Target, an acyltransferase: MLGVTGESMHVETRQSNQDAILKLLSAAQNQVAIISRHLDPTIFNNAKFIDHASEFIRRTKASNIRILVHDTDLIVKNNHRILTLSQRVSSKIQIRTICNDYTQFNQSYLIADSTGYIHNLKSDLYDAEVNFNDPDKSKEMMETFKNIWELSQQEAEVRRLCI

Starting binder, a nanobody (numbered sequentially): QVQLVESGGGLVQAGGSLRLSCAASGIKPHANITAWYRQDPGKQRALVARILPFDITKYDDSVKGRFTISRDNAKNTVHLQMNSLKPEDTAVYYCNAYEARSRTGYWGQGTQVTVSS

This is the structural model for those sequences.
């Protein structure tokens, strides 16, 4: 149960990663933050994830999903369903390319509010640490995400000014 | 109120080592860019090393392999381990933090490093 201090868990399969992600989305109220290299289609480009994301963004007035990815071109070329959803509800789901300083960063995260998270140490593997109730670490991770989110916006602003 | 306080500078013989520390208050190093800069007389401050959120590090080419930037989240400190020091490393070293959400940079007062031949 979210809101009760829990233990860190290890998961290592596609299915257990998706089950953890869906549970985090189901419990989230206001903020979901995602760092992913290319939004692995087997987890994020399917009906279960899209349905849970759609339910989440309607849960409160403040509910939003912010996504940092390395490869937005691949998401567009593959017609990823999250892109379609974000275009319909752009104030609620936002996708940004992570700033260039992170080109060598090879970890993935999903953070729910200041409550829980899933963390993949290598983005091409399903080995992940999950905690459904670690408020201190989740808050730290969310603060960290928000700064990278803003750095990524600042980099995009600079590129727009160049010809 | 953000404050950055450097320590660990001093005089050392060439080939020696120093460890600089930067104690941060009012800002969290794990969530923000923190860095060490150096300033030579009459010149602008130049980047030496920086550490970004999620421990991404970047170094000036002249210090790669000799200097290591790190942080201690429990103590809210950032460190610069300076090994194999050369006379050219003589400068005032400044701790810097950049808070992206406020678009604000902060500086410490600096610490002198002097490397003798």
């Amino acid at each position: 149960m979210l809101g009760v201090t829990g233990e860190s868990m290890h998961v290592e399969t596609r299915q257990s990663n998706q089950d953890a992600i869906l549970k985090l989305l189901s419990a989230a109220q206001n903020q979901v933050a995602i760092i992913s290299r290319h939004l692995d289609p087997t987890i994020f480009n399917n009906a279960k994830f899209i349905d849970h994301a759609s339910e989440f963004i309607r849960r409160t007035k403040a509910s939003n999903i912010r996504i940092l990815v390395h490869d937005t071109d691949l998401i567009v070329k593959n017609n990823h369903r999250i892109l379609t959803l974000s275009q319909r509800v752009s104030s609620k789901i936002q996708i940004r390319t992570i700033c260039n300083d992170y080109t060598q960063f090879n970890q993935s995260y999903l953070i729910a509010d200041s409550t829980g998270y899933i963390h993949n140490l290598k983005s091409d593997l399903y080995d992940a640490e999950v905690n459904f109730n670690d408020p201190d670490k989740s808050k730290e991770m969310m603060e960290t995400f928000k700064n990278i989110w803003e750095l990524s916006q600042q980099e995009a602003e600079v590129r727009r000014l160049c010809i | 109120q953000v404050q950055l306080v450097e320590s660990g500078g001093g005089l050392v013989q060439a080939g020696g080592s120093l460890r600089l520390s930067c104690a941060a208050s009012g800002i969290k190093p794990h969530a923000n860019i923190t860095a060490w800069y150096r300033q030579d007389p009459g010149k602008q401050r130049a980047l030496v090393a920086r550490i970004l959120p999620f421990d991404i590090t970047k170094y000036d080419d002249s210090v790669k392999g000799r200097f290591t930037i790190s942080r201690d989240n429990a103590k809210n400190t950032v460190h610069l381990q300076m090994n194999s020091l050369k006379p050219e490393d003589t400068a005032v070293y400044y701790c810097n933090a950049y808070e992206a959400r406020s678009r604000t940079g902060y500086w410490g007062q600096g610490t002198q490093v002097t490397v003798s031949s």

All structures and outcomes here are computed predictions, with nothing measured in the laboratory.

## Variant 1: I56V/Y98L

Binder I56 in CDR2 rests against target Y102 and F105, while Y98 in CDR3 touches target L151 and hydrogen-bonds to Q154. The I56V/Y98L change seems to hurt predicted binding, so the starting design remains the running best. V56 keeps both aromatic partners, but L98 makes no lasting contact, suggesting that leucine lacks the reach and hydroxyl group useful here.

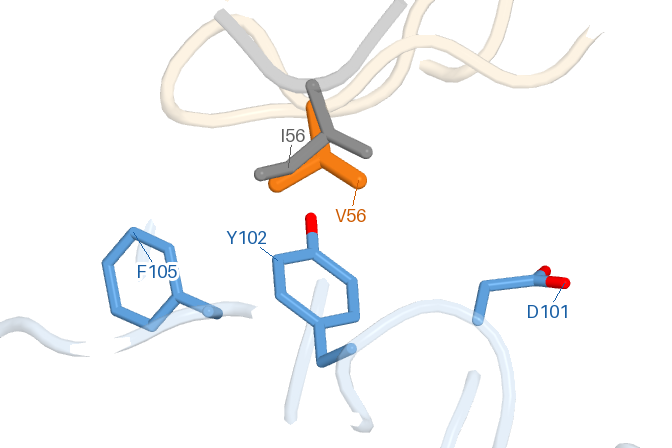
I56V beside target D101, Y102 and F105, with the old side chain gray, the new one orange and target residues blue. These views use one predicted model apiece and draw its polar contacts as dashes; a bond that most other predictions lack is treated as absent in the text.

## Variant 2: I33R/L52P

Binder I33 in CDR1 contacts L151 on a target helix, and L52 in CDR2 meets target loop residues D101 and Y102. One would expect this variant to bind far more weakly than the running best. No reliable bound arrangement emerges. Either a charge beside leucine or proline's constraint on CDR2 could be responsible.

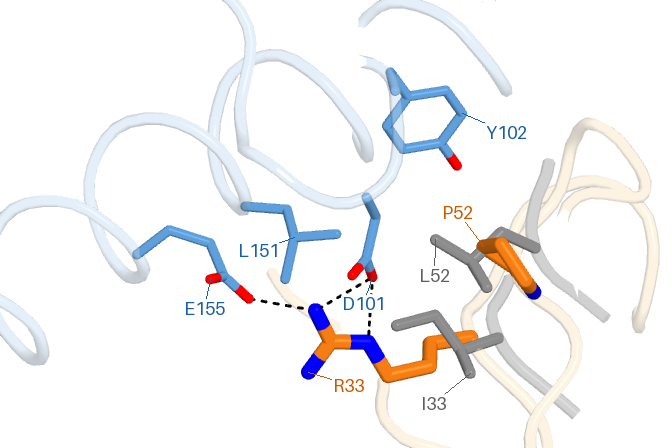
L52P and I33R with target D101, Y102, L151 and E155.

## Variant 3: P53D/A100E

Binder P53 in CDR2 touches target I148, and A100 in CDR3 touches target E150 and L151. Their backbones hydrogen-bond to target Y102 and Q154, respectively. P53D/A100E is predicted to disfavor binding strongly. The binder cannot be placed with confidence, perhaps because carboxylates suit neither the hydrophobic nor the acidic neighbors.

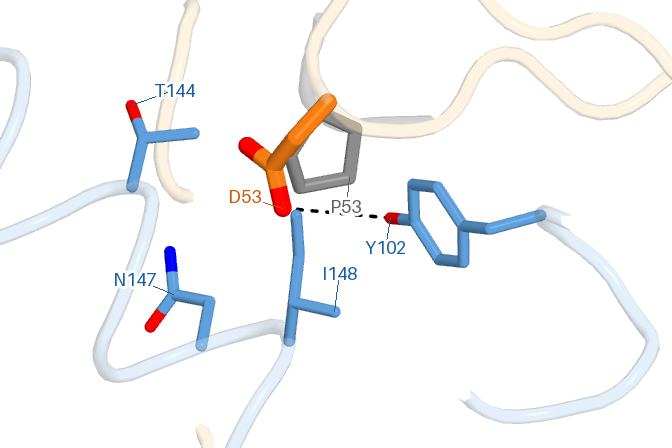
P53D with target Y102, T144, N147 and I148.

## Variant 4: F54L/A100P

Binder F54 in CDR2 sits among target I35, F105, Y109, T144 and I148, while binder A100 meets target E150, L151 and Q154. This variant is predicted to show stronger binding than the running best, and it takes that role.

L54 gives up target I35 and Y109 but gains Y102. P100 exchanges target E150 for N147 and retains the backbone bond to Q154. Binder N32 gains a hydrogen bond to target N147, while binder R103 loses its salt bridge to E150. Leucine may fit more easily, or proline may stiffen CDR3 favorably; their contributions cannot be separated.

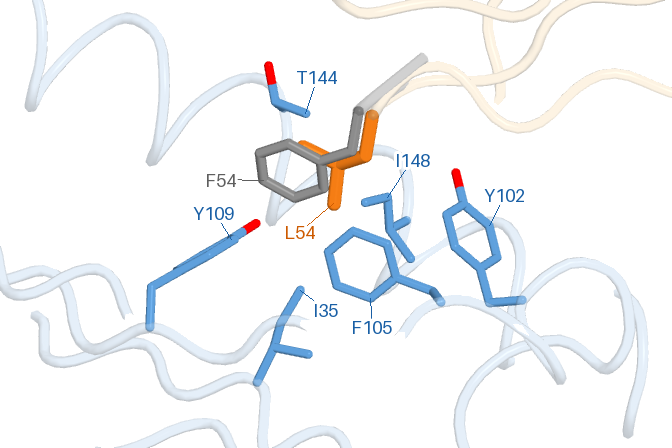
F54L among target I35, Y102, F105, Y109, T144 and I148.

## Variant 5: L54F/P100S

Binder L54 contacts target Y102, F105, T144 and I148, and P100 meets target N147, L151 and Q154. For L54F/P100S, we would expect binding to be weaker than the running best's. F54 regains target I35 and Y109, and S100 adds a hydrogen bond to the target N147 backbone. These gains do not explain the decline, which may reflect lost loop rigidity.

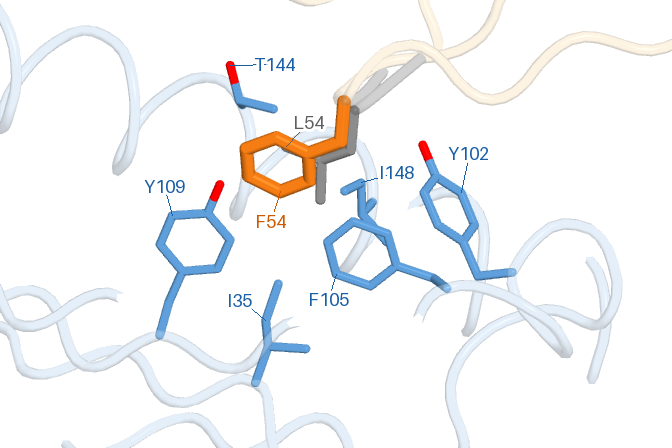
L54F among target I35, Y102, F105, Y109, T144 and I148.

## Variant 6: I56Y/Y98R

In the running best, I56 touches target Y102 and Y98 hydrogen-bonds to target Q154. Predicted binding under I56Y/Y98R is severely impaired. The complex is too uncertain to assign contacts. Tyrosine may crowd the target loop, or arginine may substitute poorly for the aromatic ring at 98.

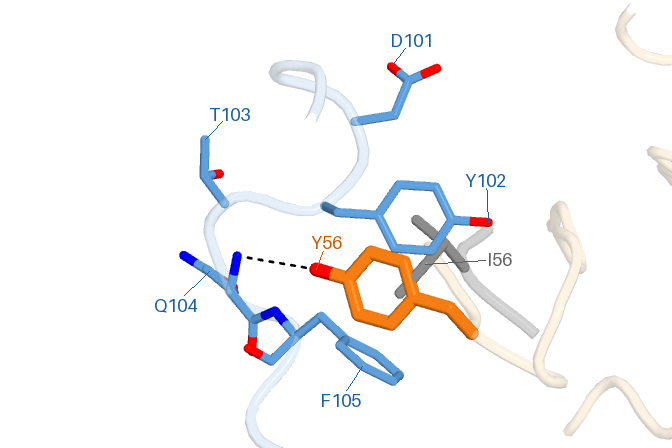
I56Y beside target residues D101 through F105.

## Variant 7: I56L/P100G

Binder I56 lies against target Y102, while P100 touches target N147 and L151 and bonds through its backbone to Q154. The change seems to hurt modelled binding greatly. L56 retains its partner, but G100 only grazes the helix. The backbone bond to Q154 and binder N32's bond to N147 disappear, although new polar contacts form elsewhere. Glycine's flexibility plausibly loosens CDR3.

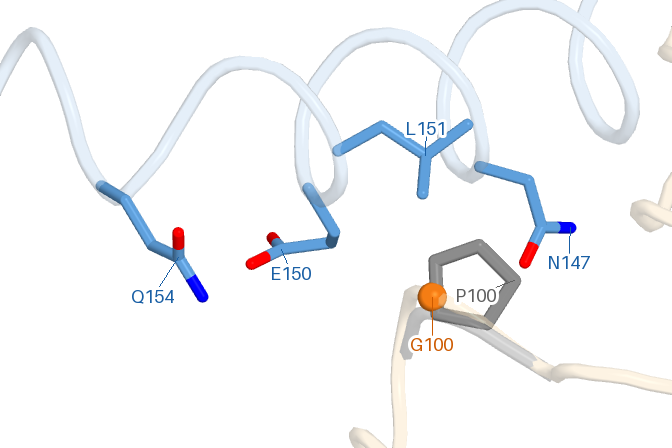
P100G with target N147, E150, L151 and Q154.

## Variant 8: P53I/R103L

Binder P53 engages target Y102 and I148, while R103 in CDR3 touches target Q154 and forms a salt bridge with E157. One would expect much weaker binding than with the running best. No dependable binding geometry is found. A reshaped CDR2 turn and removal of the positive charge are both possible causes.

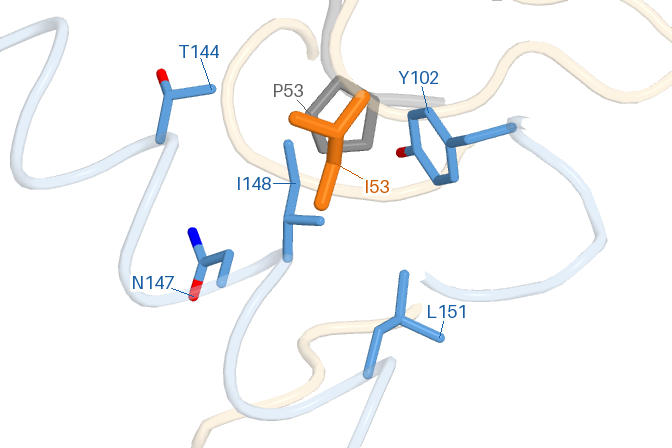
P53I with target Y102, T144, N147, I148 and L151.

## Variant 9: I56Y/R103I

Binder I56 contacts target Y102, and R103 reaches target Q154 and E157. In the prediction, I56Y/R103I heavily disfavors binding. The binder's placement is again unresolved. Both I56Y variants behave this way, consistent with excess bulk, although each also replaces a polar CDR3 contact.

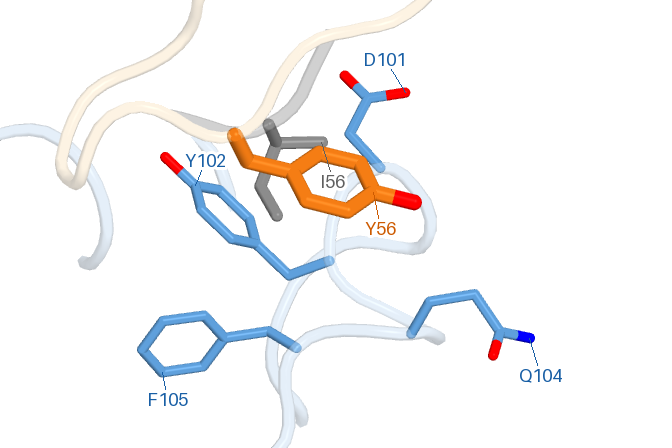
I56Y with target D101, Y102, Q104 and F105.

## Variant 10: K58Y/P100Y

Binder K58 in CDR2 leans on target D101, and P100 sits against target N147, L151 and Q154. This variant is expected to bind far more weakly than the running best. Y58 has no stable partner, and Y100 still touches N147 and L151 but loses the backbone bond to Q154. Binder N32, I33 and Y98 also lose helix contacts, suggesting that the large ring displaces its neighbors.

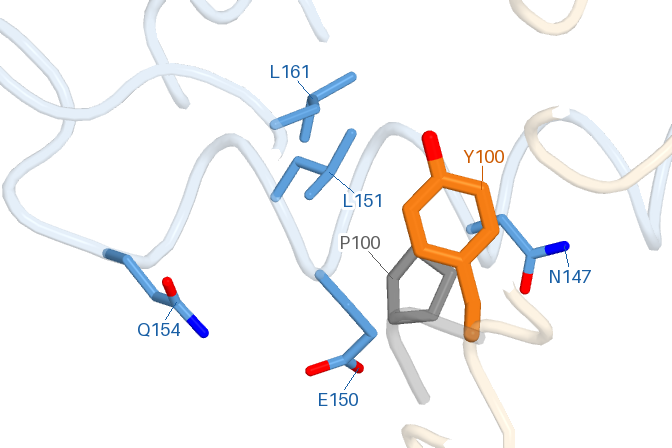
P100Y with target N147, E150, L151, Q154 and L161.

## Variant 11: K58S/P100L

The replacements again remove binder K58, beside target D101, and binder P100, on the target helix. We would expect binding to be much weaker than the running best's. S58 makes no persistent contact. L100 touches target N147 and L151, but its backbone bond to Q154 is absent, as is binder N32's bond to N147. Bulk at 100 or loss of the lysine near an aspartate could account for this.

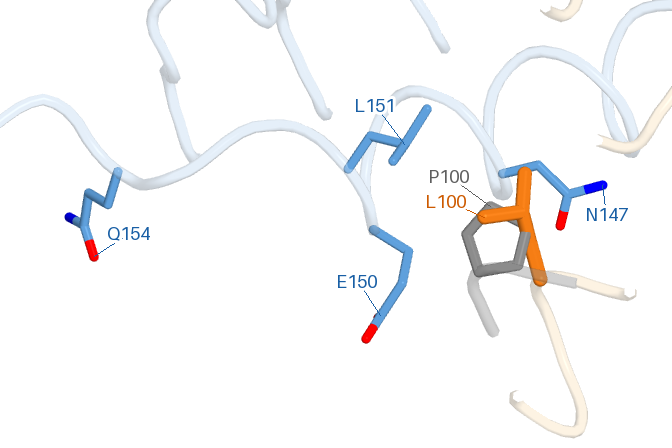
P100L with target N147, E150, L151 and Q154.

## Variant 12: A31N/R101Y

Binder A31 in CDR1 touches target E143 and bonds through its backbone to N147, while R101 in CDR3 only brushes target K146, N147 and E150. Computed binding under A31N/R101Y is roughly preserved, and the running best is retained. N31 adds hydrogen bonds to target E143 and T144, Y101 stays marginal, and binder R103 regains target E150. The new polar contacts may only repay the cost of shedding water.

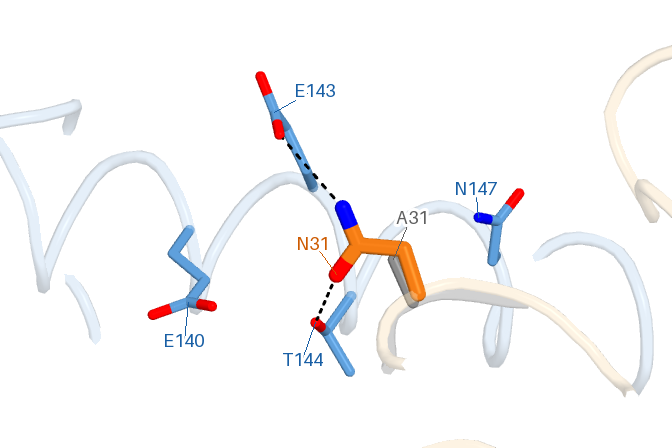
A31N with target E140, E143, T144 and N147.

## Variant 13: L54F/R103W

Binder L54 nestles among target Y102, F105, T144 and I148, and R103 meets target Q154 and E157. The L54F/R103W change appears to weaken predicted binding. F54 adds target Y109, whereas W103 keeps Q154 but cannot form the E157 salt bridge. The lost charge is a likely contributor, though phenylalanine may also carry a cost.

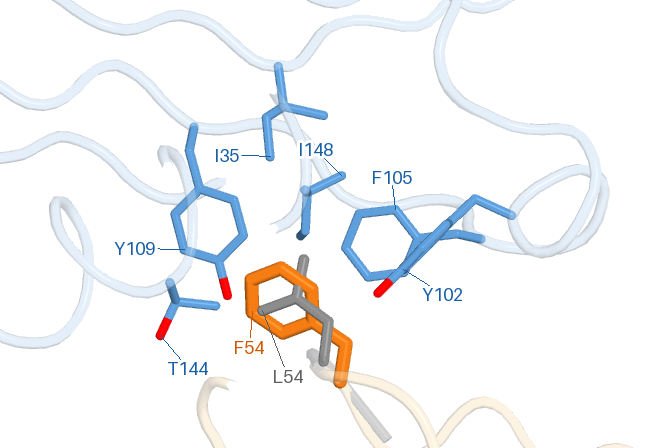
L54F with target I35, Y102, F105, Y109, T144 and I148.

## Variant 14: H30N/P53S

Binder H30 in CDR1 lies against target E140 and hydrogen-bonds to it, while P53 engages target Y102 and I148. One would expect this variant to bind less tightly than the running best. N30 scarcely reaches E140, and S53 keeps the backbone bond to Y102 but leaves I148. Binder N32 also loses its bond to target N147. The smaller side chains probably cover this surface less well.

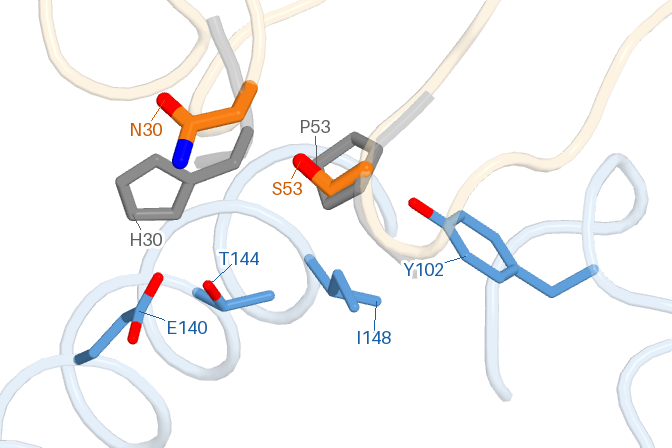
P53S and H30N with target Y102, E140, T144 and I148.

## Variant 15: R101Q/R103P

Binder R101 skims target K146, N147 and E150, whereas R103 touches target Q154 and pairs with E157. R101Q/R103P is computed to disfavor binding strongly. Q101 settles against E150 and binder K58 gains a salt bridge to target D101, but P103 has no sustained contact. Losing the arginine at 103, or distorting the loop with proline, probably outweighs those gains.

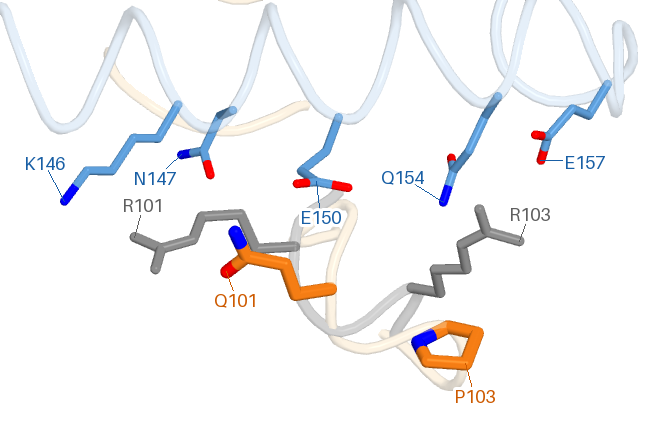
R101Q and R103P with target K146, N147, E150, Q154 and E157.

## Variant 16: A31V/R101Q

Binder A31 contacts target E143 and N147, and R101 lies loosely beside target K146, N147 and E150. This variant is predicted to bind more strongly than the running best, and both replacements are carried forward.

V31 rests on target T144 and keeps the backbone bond to N147. Q101 contacts target K146 and hydrogen-bonds to N147, while binder R103 recovers its salt bridge to target E150. Valine may improve packing, and neutral glutamine may avoid repulsion from the lysine, but neither is tested alone.

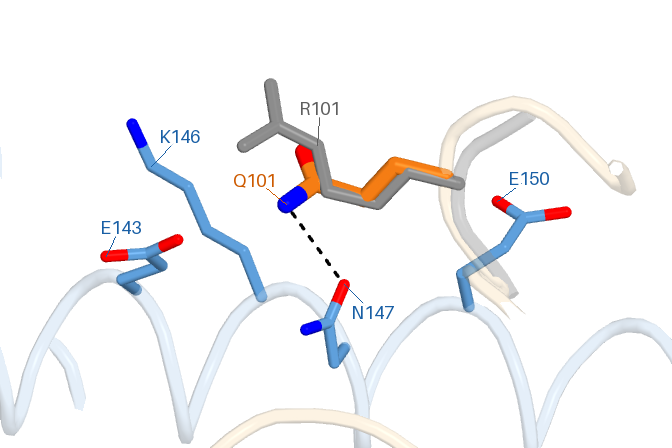
R101Q with target E143, K146, N147 and E150.

## Variant 17: I33V/I56P

Binder I33 touches target L151, and I56 now contacts target Y102 and F105. Expected binding under I33V/I56P is greatly impaired, and the running best stands. There is no trustworthy complex from which to read contacts. Proline may disrupt the CDR2 backbone, and valine may fall short of L151.

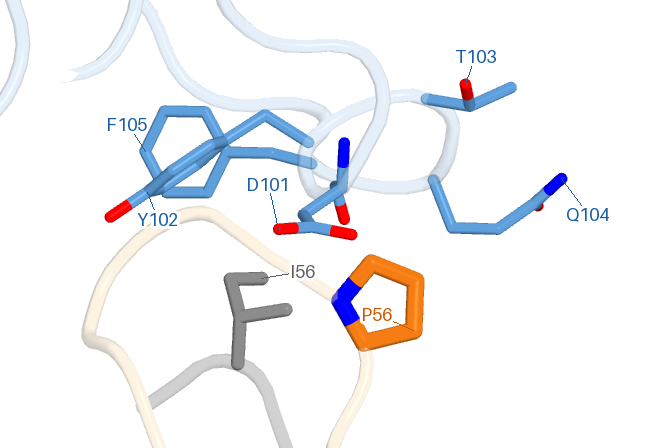
I56P, laid onto the earlier design's pose, beside target D101 through F105.

## Final design and target preferences

The overall best is variant 16, which carries A31V/F54L/A100P/R101Q. Its interface is modelled with confidence, and it is predicted to bind far better than the starting design.

Final sequence: QVQLVESGGGLVQAGGSLRLSCAASGIKPHVNITAWYRQDPGKQRALVARILPLDITKYDDSVKGRFTISRDNAKNTVHLQMNSLKPEDTAVYYCNAYEPQSRTGYWGQGTQVTVSS

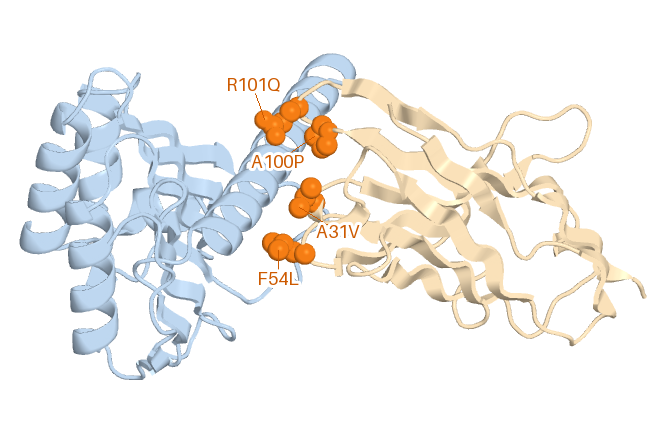
The whole final complex, with the target pale blue, the binder pale orange and the side chains of A31V/F54L/A100P/R101Q as orange spheres.

Because all replacements come in pairs, preferences at single positions are inferences. The predictions favor moderately sized hydrophobic residues in CDR2, with binder L52, P53, L54 and I56 covering the target patch around Y102, F105 and I148. Along the target helix, they favor compact nonpolar side chains at binder 31, 33 and 100. Hydrogen bonds complete this face: binder N32, Q101 and the V31 backbone engage target N147, while binder Y98 and the P100 backbone engage target Q154.

The target's acidic residues appear best matched by basic or hydrogen-bonding partners: binder K28 for E143, H30 for E140, K58 for D101, and R103 for E150 and E157. A neutral polar side chain at binder 101 seems to suit target K146. The predictions disfavor designs with glycine, glutamate or a bulky residue at binder 100, tyrosine at 56, or proline at 52, 56 or 103, as well as every tested pair that replaces I33, P53, K58, Y98 or R103.